Antibody Fv design against the tRNA-binding domain of phenylalanine–tRNA ligase

This site asks a binder to satisfy charged side chains and exposed loop backbone, with only a small hydrophobic patch to lean on. Arginines lie close to acidic residues, so a charge that suits one neighbour may repel another. The target is the tRNA-binding domain of the phenylalanine–tRNA ligase beta subunit from Dehalococcoides mccartyi.

Target sequence: KDKWPNVYVGQIMEVNRHPNADRLVLVKVDWGQGQETVVTGAPNCKAGDKVVFARTGAVLIDGHNGKEMVLKPAVLRGVESCGMVCSERELGLSDEHEGILILPADAPVGMLAS

Starting Fv: VH: EVQLVESGGGLVQPGGSLRLSCAASGFTVSDHGMHWVRQAPGKGLEWVGWINADNGNKDYADSVKGRFTISADTSKNTAYLQMNSLRAEDTAVYYCAREEGELAYWGQGTLVTVSS VL: DIQMTQSPSSLSASVGDRVTITCRASQDILGYLAWYQQKPGKAPKLLIYSADRLQSGVPSRFSGSGSGTDFTLTISSLQPEDFATYYCQQNISKPFTFGQGTKVEIK

The two are predicted to dock like this:
């Protein structure tokens, strides 16, 4: 059984500064069936990296309170965020949440993360 | 060391105008969001508005929209709050604050009193 | 606009007490919440950012928790210097509204 439905291996295509917030970035993620823009405060987002991408509807661990949550689209400082680039804490793998989880370079984009 | 120093506060009549300055040192104003927050005597904090001096984006609370204008002069490393059509309810200490995710750095405040 | 409602409006507690202040948002703000301390005659000071992260230089007796709409600031062992008014603020969308404040008095 998939442990994380709606959670995929993705690749960061570009990282841009958020126009309305100085500690947020806009991350474009290719998740195999399309691209989505994610707004995040994570410090370690780099173009080319393989990441864990959660689509809206994914059930994750809330990084702030440690409980399960369903990911919803959000508008963050005027820019829509459609998805999440996950840390180990959101995946329930550890308490690590200082940055996003970076996968091996050969991780196959579009595969369900499980 | 990051420092913010507000100036320009004072007594003004209703309907009048006043310009506040926020002189910044220890950083470049175009690198961070610059906010104005006010506090009426004995009351809580009220966000007034914000500017990104790099791209020119700005926004205001509804209570001041159309009357107040935030600007920045990067050559002087200074943010400004132009207040027009002042009302008694605008009486407050006005703080400028520098964003670092949240409002991590604040000036000492400058008092604006709007009274006949 | 997102409204932020704090509880209580004021409280009195003894040195060493655990103090809890709550903040409720009128809509989901995820974790985009900050807590500030303000002492009389002084500018506010950032204590907690991103709901649960301690600002540099802030004593570890301060902590934050919550996400979504319900948030908590906790002072684990109240000290005399913690006499102040505390404010929450959402920073997910403009206007970046503050709660009305909670005055903490030490007896």
């Amino acid at each position: 059984k998939d442990k994380w439905p709606n959670v995929y291996v993705g690749q960061i295509m570009e990282v841009n500064r958020h126009p309305n917030a100085d500690r947020l970035v806009l991350v474009k993620v290719d998740w195999g069936q399309g691209q989505e823009t994610v707004v995040t405060g994570a410090p370690n987002c780099k173009a080319g990296d393989k990441v864990v991408f959660a689509r809206t509807g994914a059930v994750l661990i809330d990084g702030h309170n440690g409980k399960e949550m369903v990911l919803k689209p959000a508008v963050l400082r005027g820019v829509e965020s459609c998805g999440m680039v996950c840390s180990e804490r959101e995946l329930g793998l550890s308490d690590e949440h200082e940055g996003i989880l970076i996968l091996p370079a050969d991780a196959p984009v579009g595969m369900l993360a499980s | 060391e990051v420092q913010l120093v507000e100036s320009g506060g004072g007594l003004v009549q209703p309907g009048g105008s006043l310009r506040l300055s926020c002189a910044a040192s220890g950083f470049t104003v175009s690198d961070h969001g610059m906010h104005w927050v006010r506090q009426a005597p004995g009351k809580g904090l009220e966000w007034v508005g914000w500017i990104n001096a790099d791209n020119g984006n700005k926004d205001y609370a509804d209570s001041v929209k159309g009357r107040f204008t935030i600007s920045a002069d990067t050559s002087k490393n200074t943010a400004y709050l132009q207040m027009n059509s002042l009302r008694a309810e605008d009486t407050a200490v006005y703080y400028c604050a520098r964003e670092e995710g949240e409002l991590a750095y604040w000036g000492q405040g400058t008092l604006v009193t709007v009274s006949s | 606009d997102i409204q932020m409602t704090q509880s209580p409006s004021s409280l009195s507690a003894s040195v060493g007490d655990r103090v809890t202040i709550t903040c409720r948002a009128s809509q989901d703000i995820l974790g985009y919440l900050a807590w500030y301390q303000q002492k009389p005659g002084k500018a506010p000071k950032l204590l907690i950012y991103s709901a649960d992260r301690l600002q540099s230089g802030v004593p570890s007796r301060f902590s934050g928790s919550g996400s979504g709409t319900d948030f908590t600031l906790t002072i684990s062992s109240l000290q005399p210097e913690d006499f102040a008014t505390y404010y929450c603020q959402q920073n997910i969308s403009k206007p970046f509204t503050f709660g009305q404040g909670t005055k903490v008095e030490i007896k």

Every verdict on binding here comes from a prediction, and the structures too are computed rather than measured. Binder residues are marked HC for the heavy chain or LC for the light chain, and numbering runs sequentially along each chain. Each candidate is made from the incumbent, the best design so far, and compared with it.

Candidate 1. Two changes come together, E to S at HC position 100 in CDR-H3 and F to W at LC position 96 in CDR-L3, and the modelled interface deteriorates sharply. In the incumbent, HC E100 forms a salt bridge with target R23, and LC F96 rests against target R77. Serine removes the charge and tryptophan enlarges the ring, but the candidate cannot be placed reliably on the target, and this pair alone does not show which change is responsible. Neither is kept.

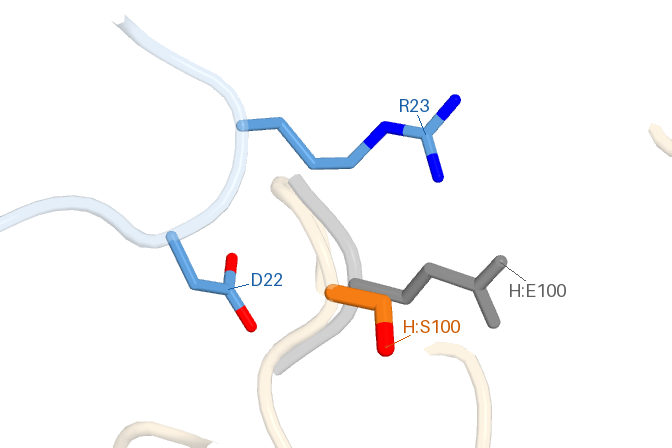
E to S at HC position 100 near target D22 and R23, with the candidate laid onto the incumbent's pose, the old side chain gray, the new one orange and target residues blue. Dashes in these pictures mark polar contacts in a single prediction; the description keeps to bonds found in a majority of the models.

Candidate 2. With S to G at HC position 30, in CDR-H1, the modelled interface holds level. Both residues only graze target R17. Neighbouring HC D31 loses its backbone hydrogen bond to that arginine, which suggests that the bond contributes little. The starting design remains the incumbent.

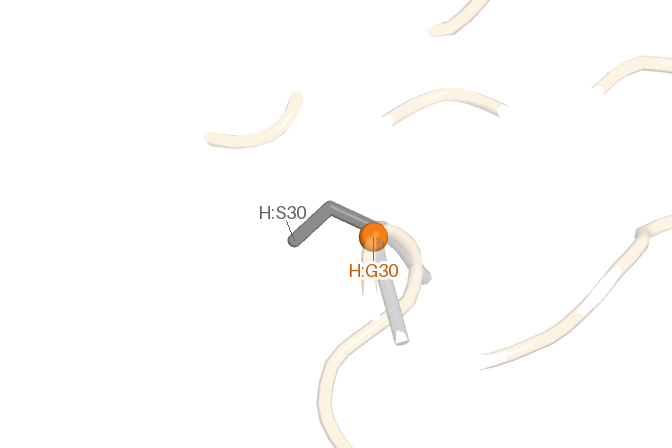
S to G at HC position 30, with no target residue close enough to draw.

Candidate 3. Changing D to S at HC position 31, also in CDR-H1, leaves the modelled interface much as it is. The hydrogen bond to target R17 comes from the binder's backbone, so serine makes it just as aspartate does. The negative charge appears dispensable here, but removing it gains nothing, and the change is dropped.

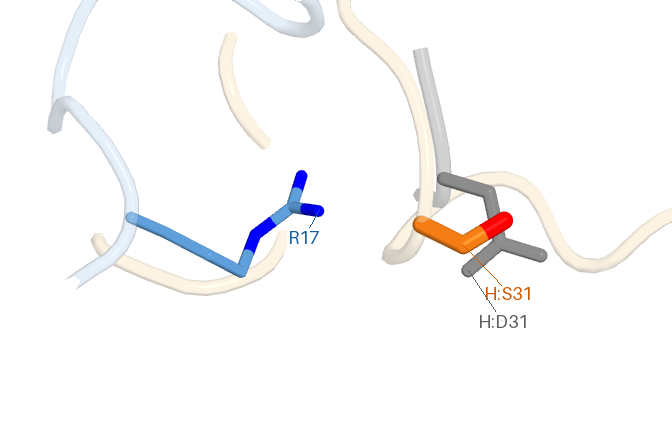
D to S at HC position 31, beside target R17.

Candidate 4. F to W at LC position 96 is now made alone, and the modelled interface deteriorates severely. The phenylalanine's packing against target R77 gives way to a complex with no dependable arrangement. The larger indole probably does not fit the space beside the arginine. This change is enough to account for candidate 1, leaving the cost of serine at HC position 100 unknown. LC F96 stays.

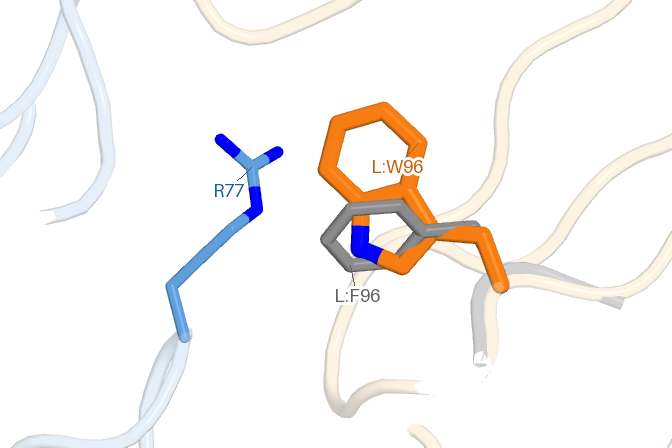
F to W at LC position 96, beside target R77.

Candidate 5. When W to Q at HC position 50 in CDR-H2 joins N to G at LC position 91 in CDR-L3, the modelled interface deteriorates greatly. The incumbent lays HC W50 against target N20 and has a backbone hydrogen bond from LC N91 to target R77. Glutamine gives up a broad aromatic face, and glycine may loosen the loop. Either could matter, and no trustworthy pose is available to tell them apart. Both are discarded.

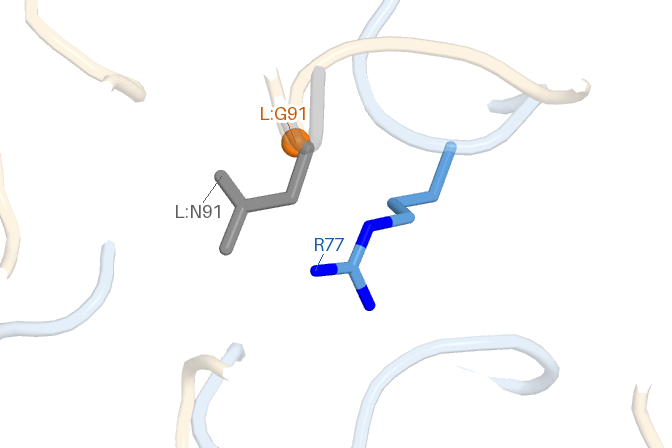
N to G at LC position 91, beside target R77.

Candidate 6. The change is Y to V at LC position 32, in CDR-L1, and the modelled interface deteriorates. Tyrosine covers the hydrophobic patch formed by target L24 and L76. Valine is also hydrophobic but is probably too short to span it, although the candidate's placement is too uncertain to confirm this. The incumbent keeps its tyrosine.

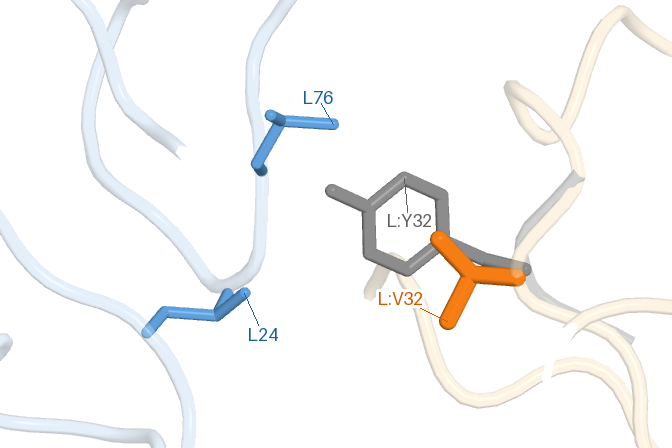
Y to V at LC position 32 near target L24 and L76, with the candidate laid onto the incumbent's pose.

Candidate 7. Pairing N to I at HC position 55 in CDR-H2 with A to L at LC position 51 in CDR-L2 makes the modelled interface deteriorate steeply. HC N55 hydrogen-bonds to the backbone of target P19, which an isoleucine side chain cannot do. LC A51 just brushes target H64, where leucine adds bulk. The prediction settles on no clear pose, so the blame cannot be divided, and the incumbent stands.

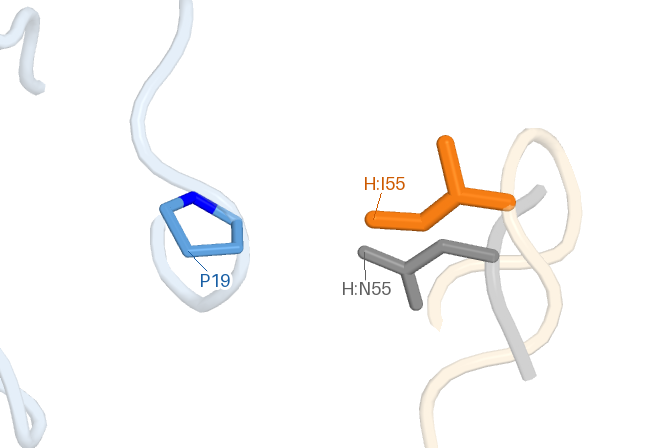
N to I at HC position 55, beside target P19.

Candidate 8. E to D at HC position 100 comes with N to D at LC position 91, and the modelled interface improves. The shorter HC D100 preserves the salt bridge to target R23. LC D91 keeps the backbone hydrogen bond to target R77 and adds a salt bridge to it, while LC R53 gains a hydrogen bond to the backbone of target H97. Adding a complementary charge with little change in shape is a plausible explanation, though neither change is tested alone. This candidate becomes the incumbent.

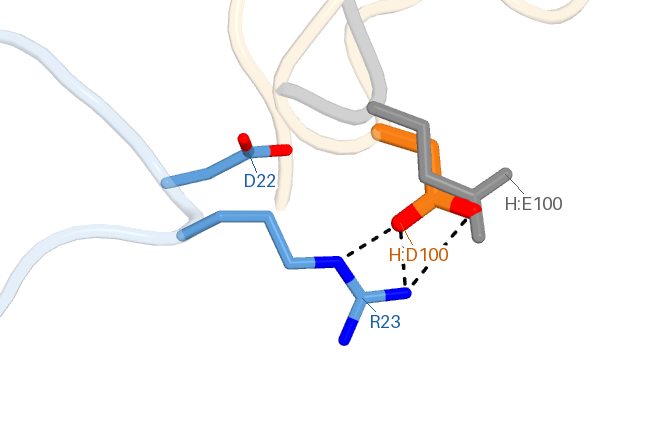
E to D at HC position 100, with target D22 and R23.

Candidate 9. After A to Q at LC position 51, the modelled interface is essentially unchanged. Glutamine reaches far enough to lie against target H64, which alanine only skims. Extra contact here seems to be worth little, and alanine is retained.

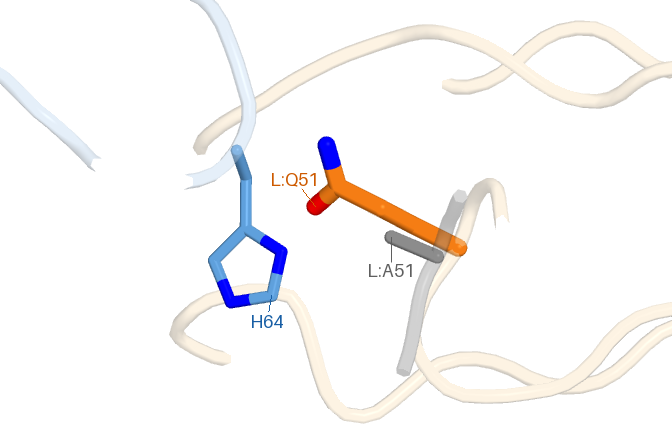
A to Q at LC position 51, beside target H64.

Candidate 10. With W to H at HC position 50 and L to V at LC position 30 in CDR-L1, the modelled interface deteriorates heavily. Histidine offers target N20 a smaller ring, and valine shortens a side chain that only lightly meets target A74 and L76. No reliable new contacts can be read. Candidate 5 also removes HC W50, which points to the tryptophan as important, but both cases include a second change. Neither change goes forward.

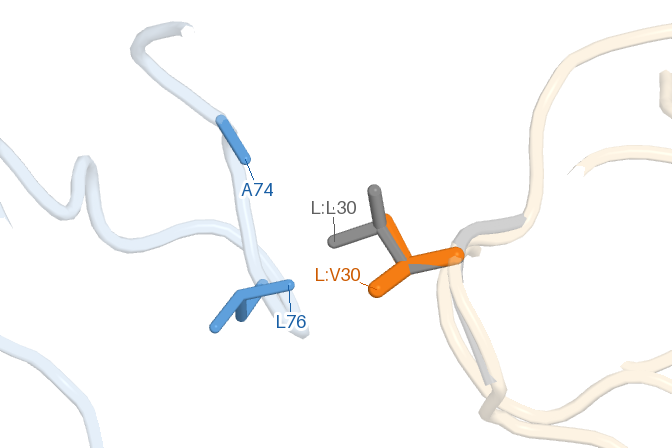
L to V at LC position 30 near target A74 and L76, with the candidate laid onto the incumbent's pose.

Candidate 11. On changing N to W at HC position 55, the modelled interface deteriorates. The hydrogen bond to the backbone of target P19 disappears, tryptophan finds no consistent contact, and the binder sits differently on the target. Taken with candidate 7, this suggests that the position suits a small polar side chain better than a hydrophobic one. Asparagine stays.

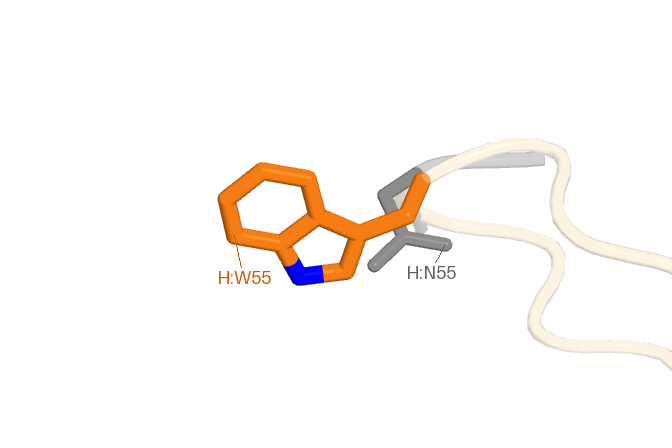
N to W at HC position 55, with the old binder laid onto the new pose and no target residue close enough to draw.

Candidate 12. D to F at HC position 100 is combined with Y to Q at LC position 32, and the modelled interface deteriorates. Phenylalanine loses the salt bridge to target R23 and only grazes that residue and target D22. LC Q32 still meets target L76 but not L24, and HC G101 loses its backbone hydrogen bonds to target D22 and R77. Target R23 finds other partners: a salt bridge with HC E102, packing with LC Y49 and a hydrogen bond with LC S50. These apparently fail to repay the combined losses, and the incumbent stands.

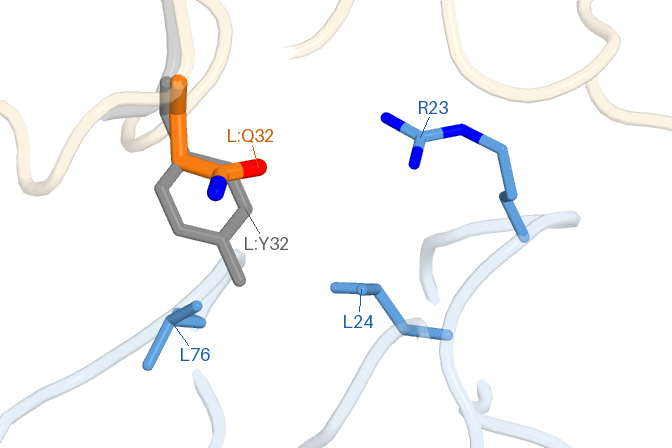
Y to Q at LC position 32, with target R23, L24 and L76.

Candidate 13. With N to R at HC position 52, in CDR-H2, the modelled interface improves. Asparagine hydrogen-bonds to the backbone of target P19, whereas arginine bonds to the backbone of target H18, P19 and A21 and rests on the proline. Its reach and its donor-rich guanidinium group seem to outweigh the nearby like charge of target R17. Meanwhile, HC G33 gains a backbone hydrogen bond to target D22 as HC G101 loses its own. The arginine is carried forward.

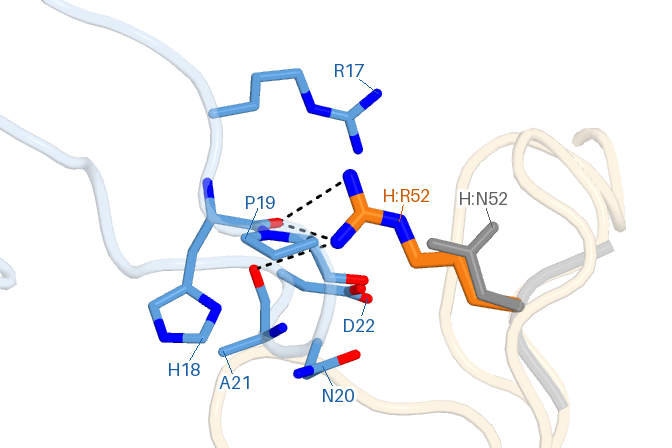
N to R at HC position 52, with the target stretch from R17 to D22.

Candidate 14. The change is P to H at LC position 95, in CDR-L3, and the modelled interface improves. Neither residue makes a lasting contact with the target, so direct contacts do not explain the result. Adjacent LC K94, however, now lies against target R77 and G78, while HC R52 loses its packing on target P19. Removing proline's backbone constraint may let the loop settle closer. This candidate takes over as incumbent.

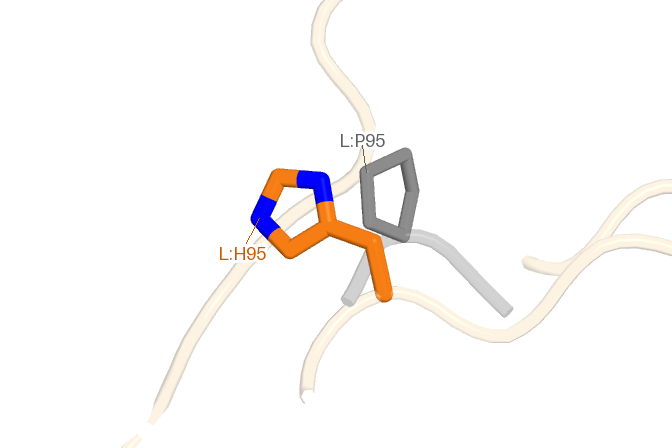
P to H at LC position 95, with no target residue close enough to draw.

Candidate 15. G to Y at HC position 101 in CDR-H3, together with S to N at LC position 93 in CDR-L3, leaves the modelled interface about level. The HC position trades a backbone hydrogen bond to target R77 for packing against target R23, and LC Y32 picks up contact with target L24. At LC position 93, either residue merely brushes target R77. Gains and losses may cancel, and neither change is adopted.

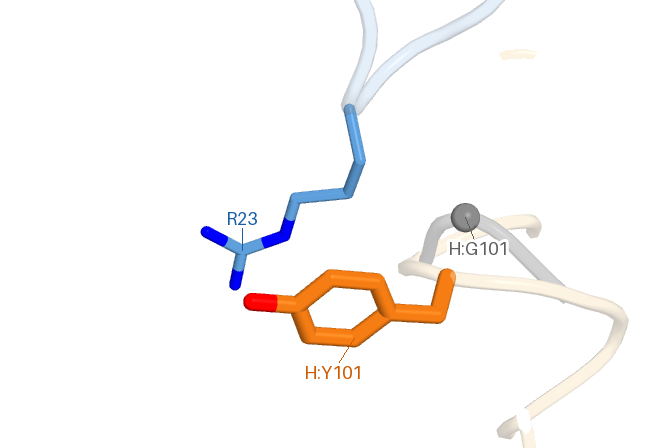
G to Y at HC position 101, beside target R23.

Candidate 16. Under D to S at LC position 52 in CDR-L2 and H to K at LC position 95, the modelled interface holds steady. Serine gives up a marginal contact with target H64, and lysine, like histidine, makes no persistent target contact. This fits the idea that the gain in candidate 14 comes from losing proline rather than acquiring histidine. The incumbent is retained.

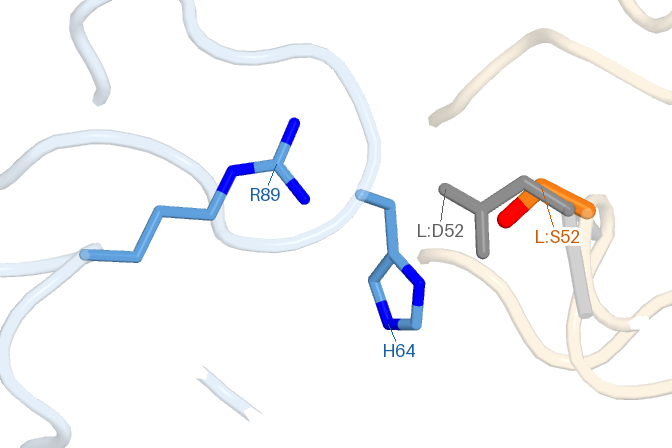
D to S at LC position 52, with target H64 and R89.

Candidate 17. Changing K to R at LC position 94, in CDR-L3, makes no appreciable difference to the modelled interface. Arginine lies against target N20, R77 and G78 just as lysine does. Either long side chain appears to supply the packing, and lysine stays.

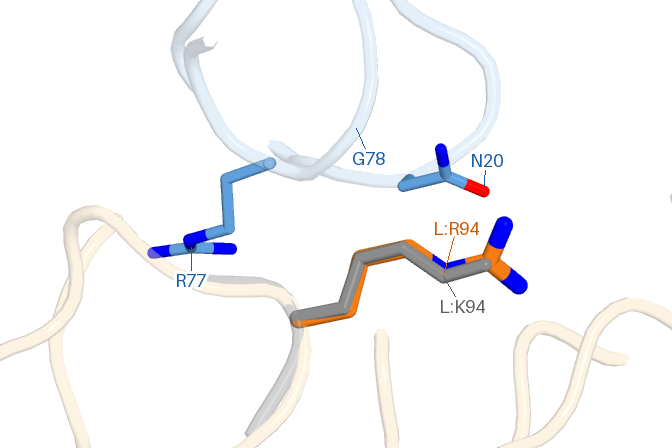
K to R at LC position 94, with target N20, R77 and G78.

The best design overall is candidate 14. It carries N to R at HC position 52, E to D at HC position 100, N to D at LC position 91 and P to H at LC position 95. Its modelled interface improves greatly on the start and is predicted with confidence.

Final Fv: VH: EVQLVESGGGLVQPGGSLRLSCAASGFTVSDHGMHWVRQAPGKGLEWVGWIRADNGNKDYADSVKGRFTISADTSKNTAYLQMNSLRAEDTAVYYCAREDGELAYWGQGTLVTVSS VL: DIQMTQSPSSLSASVGDRVTITCRASQDILGYLAWYQQKPGKAPKLLIYSADRLQSGVPSRFSGSGSGTDFTLTISSLQPEDFATYYCQQDISKHFTFGQGTKVEIK

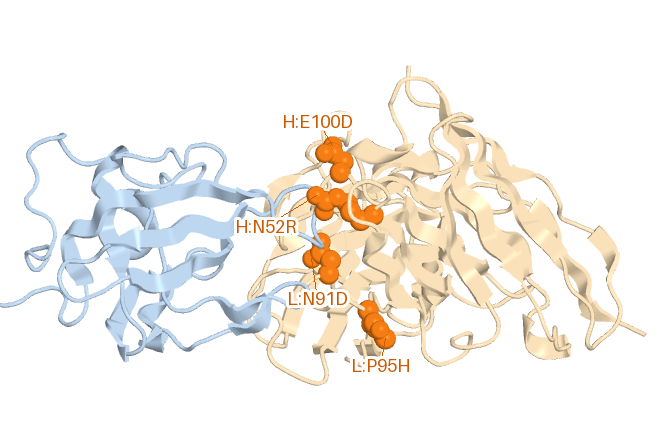
The whole final complex, with the target pale blue, the binder pale orange and the side chains that differ from the start as orange spheres.

The predictions favor a binder that surrounds target R77 with complementary charge, backbone hydrogen bonds and close packing. HC E99 and LC D91 supply the acids, HC G101, LC D91 and LC I92 the backbone bonds, and LC I92, K94 and F96 the packing. Lysine or arginine serves at LC position 94, and histidine or lysine appears preferable to proline at LC position 95. Acids at HC positions 100 and 54 pair with target R23 and R17 respectively, though their individual worth is not isolated.

Along the target loop from H18 to A21, the predictions favor hydrogen-bond donors that reach the backbone: arginine at HC position 52 and asparagine at HC position 55, accompanied by the untested HC N57. They also favor keeping the aromatic faces of LC Y32 on target L76 and, less certainly, HC W50 on target N20.

The changes to avoid are tryptophan at LC position 96, hydrophobic residues at HC position 55, and smaller replacements for LC Y32 or, probably, HC W50. Those tried at HC positions 30 and 31 and LC positions 51, 52 and 93 appear tolerated but bring no predicted gain in binding.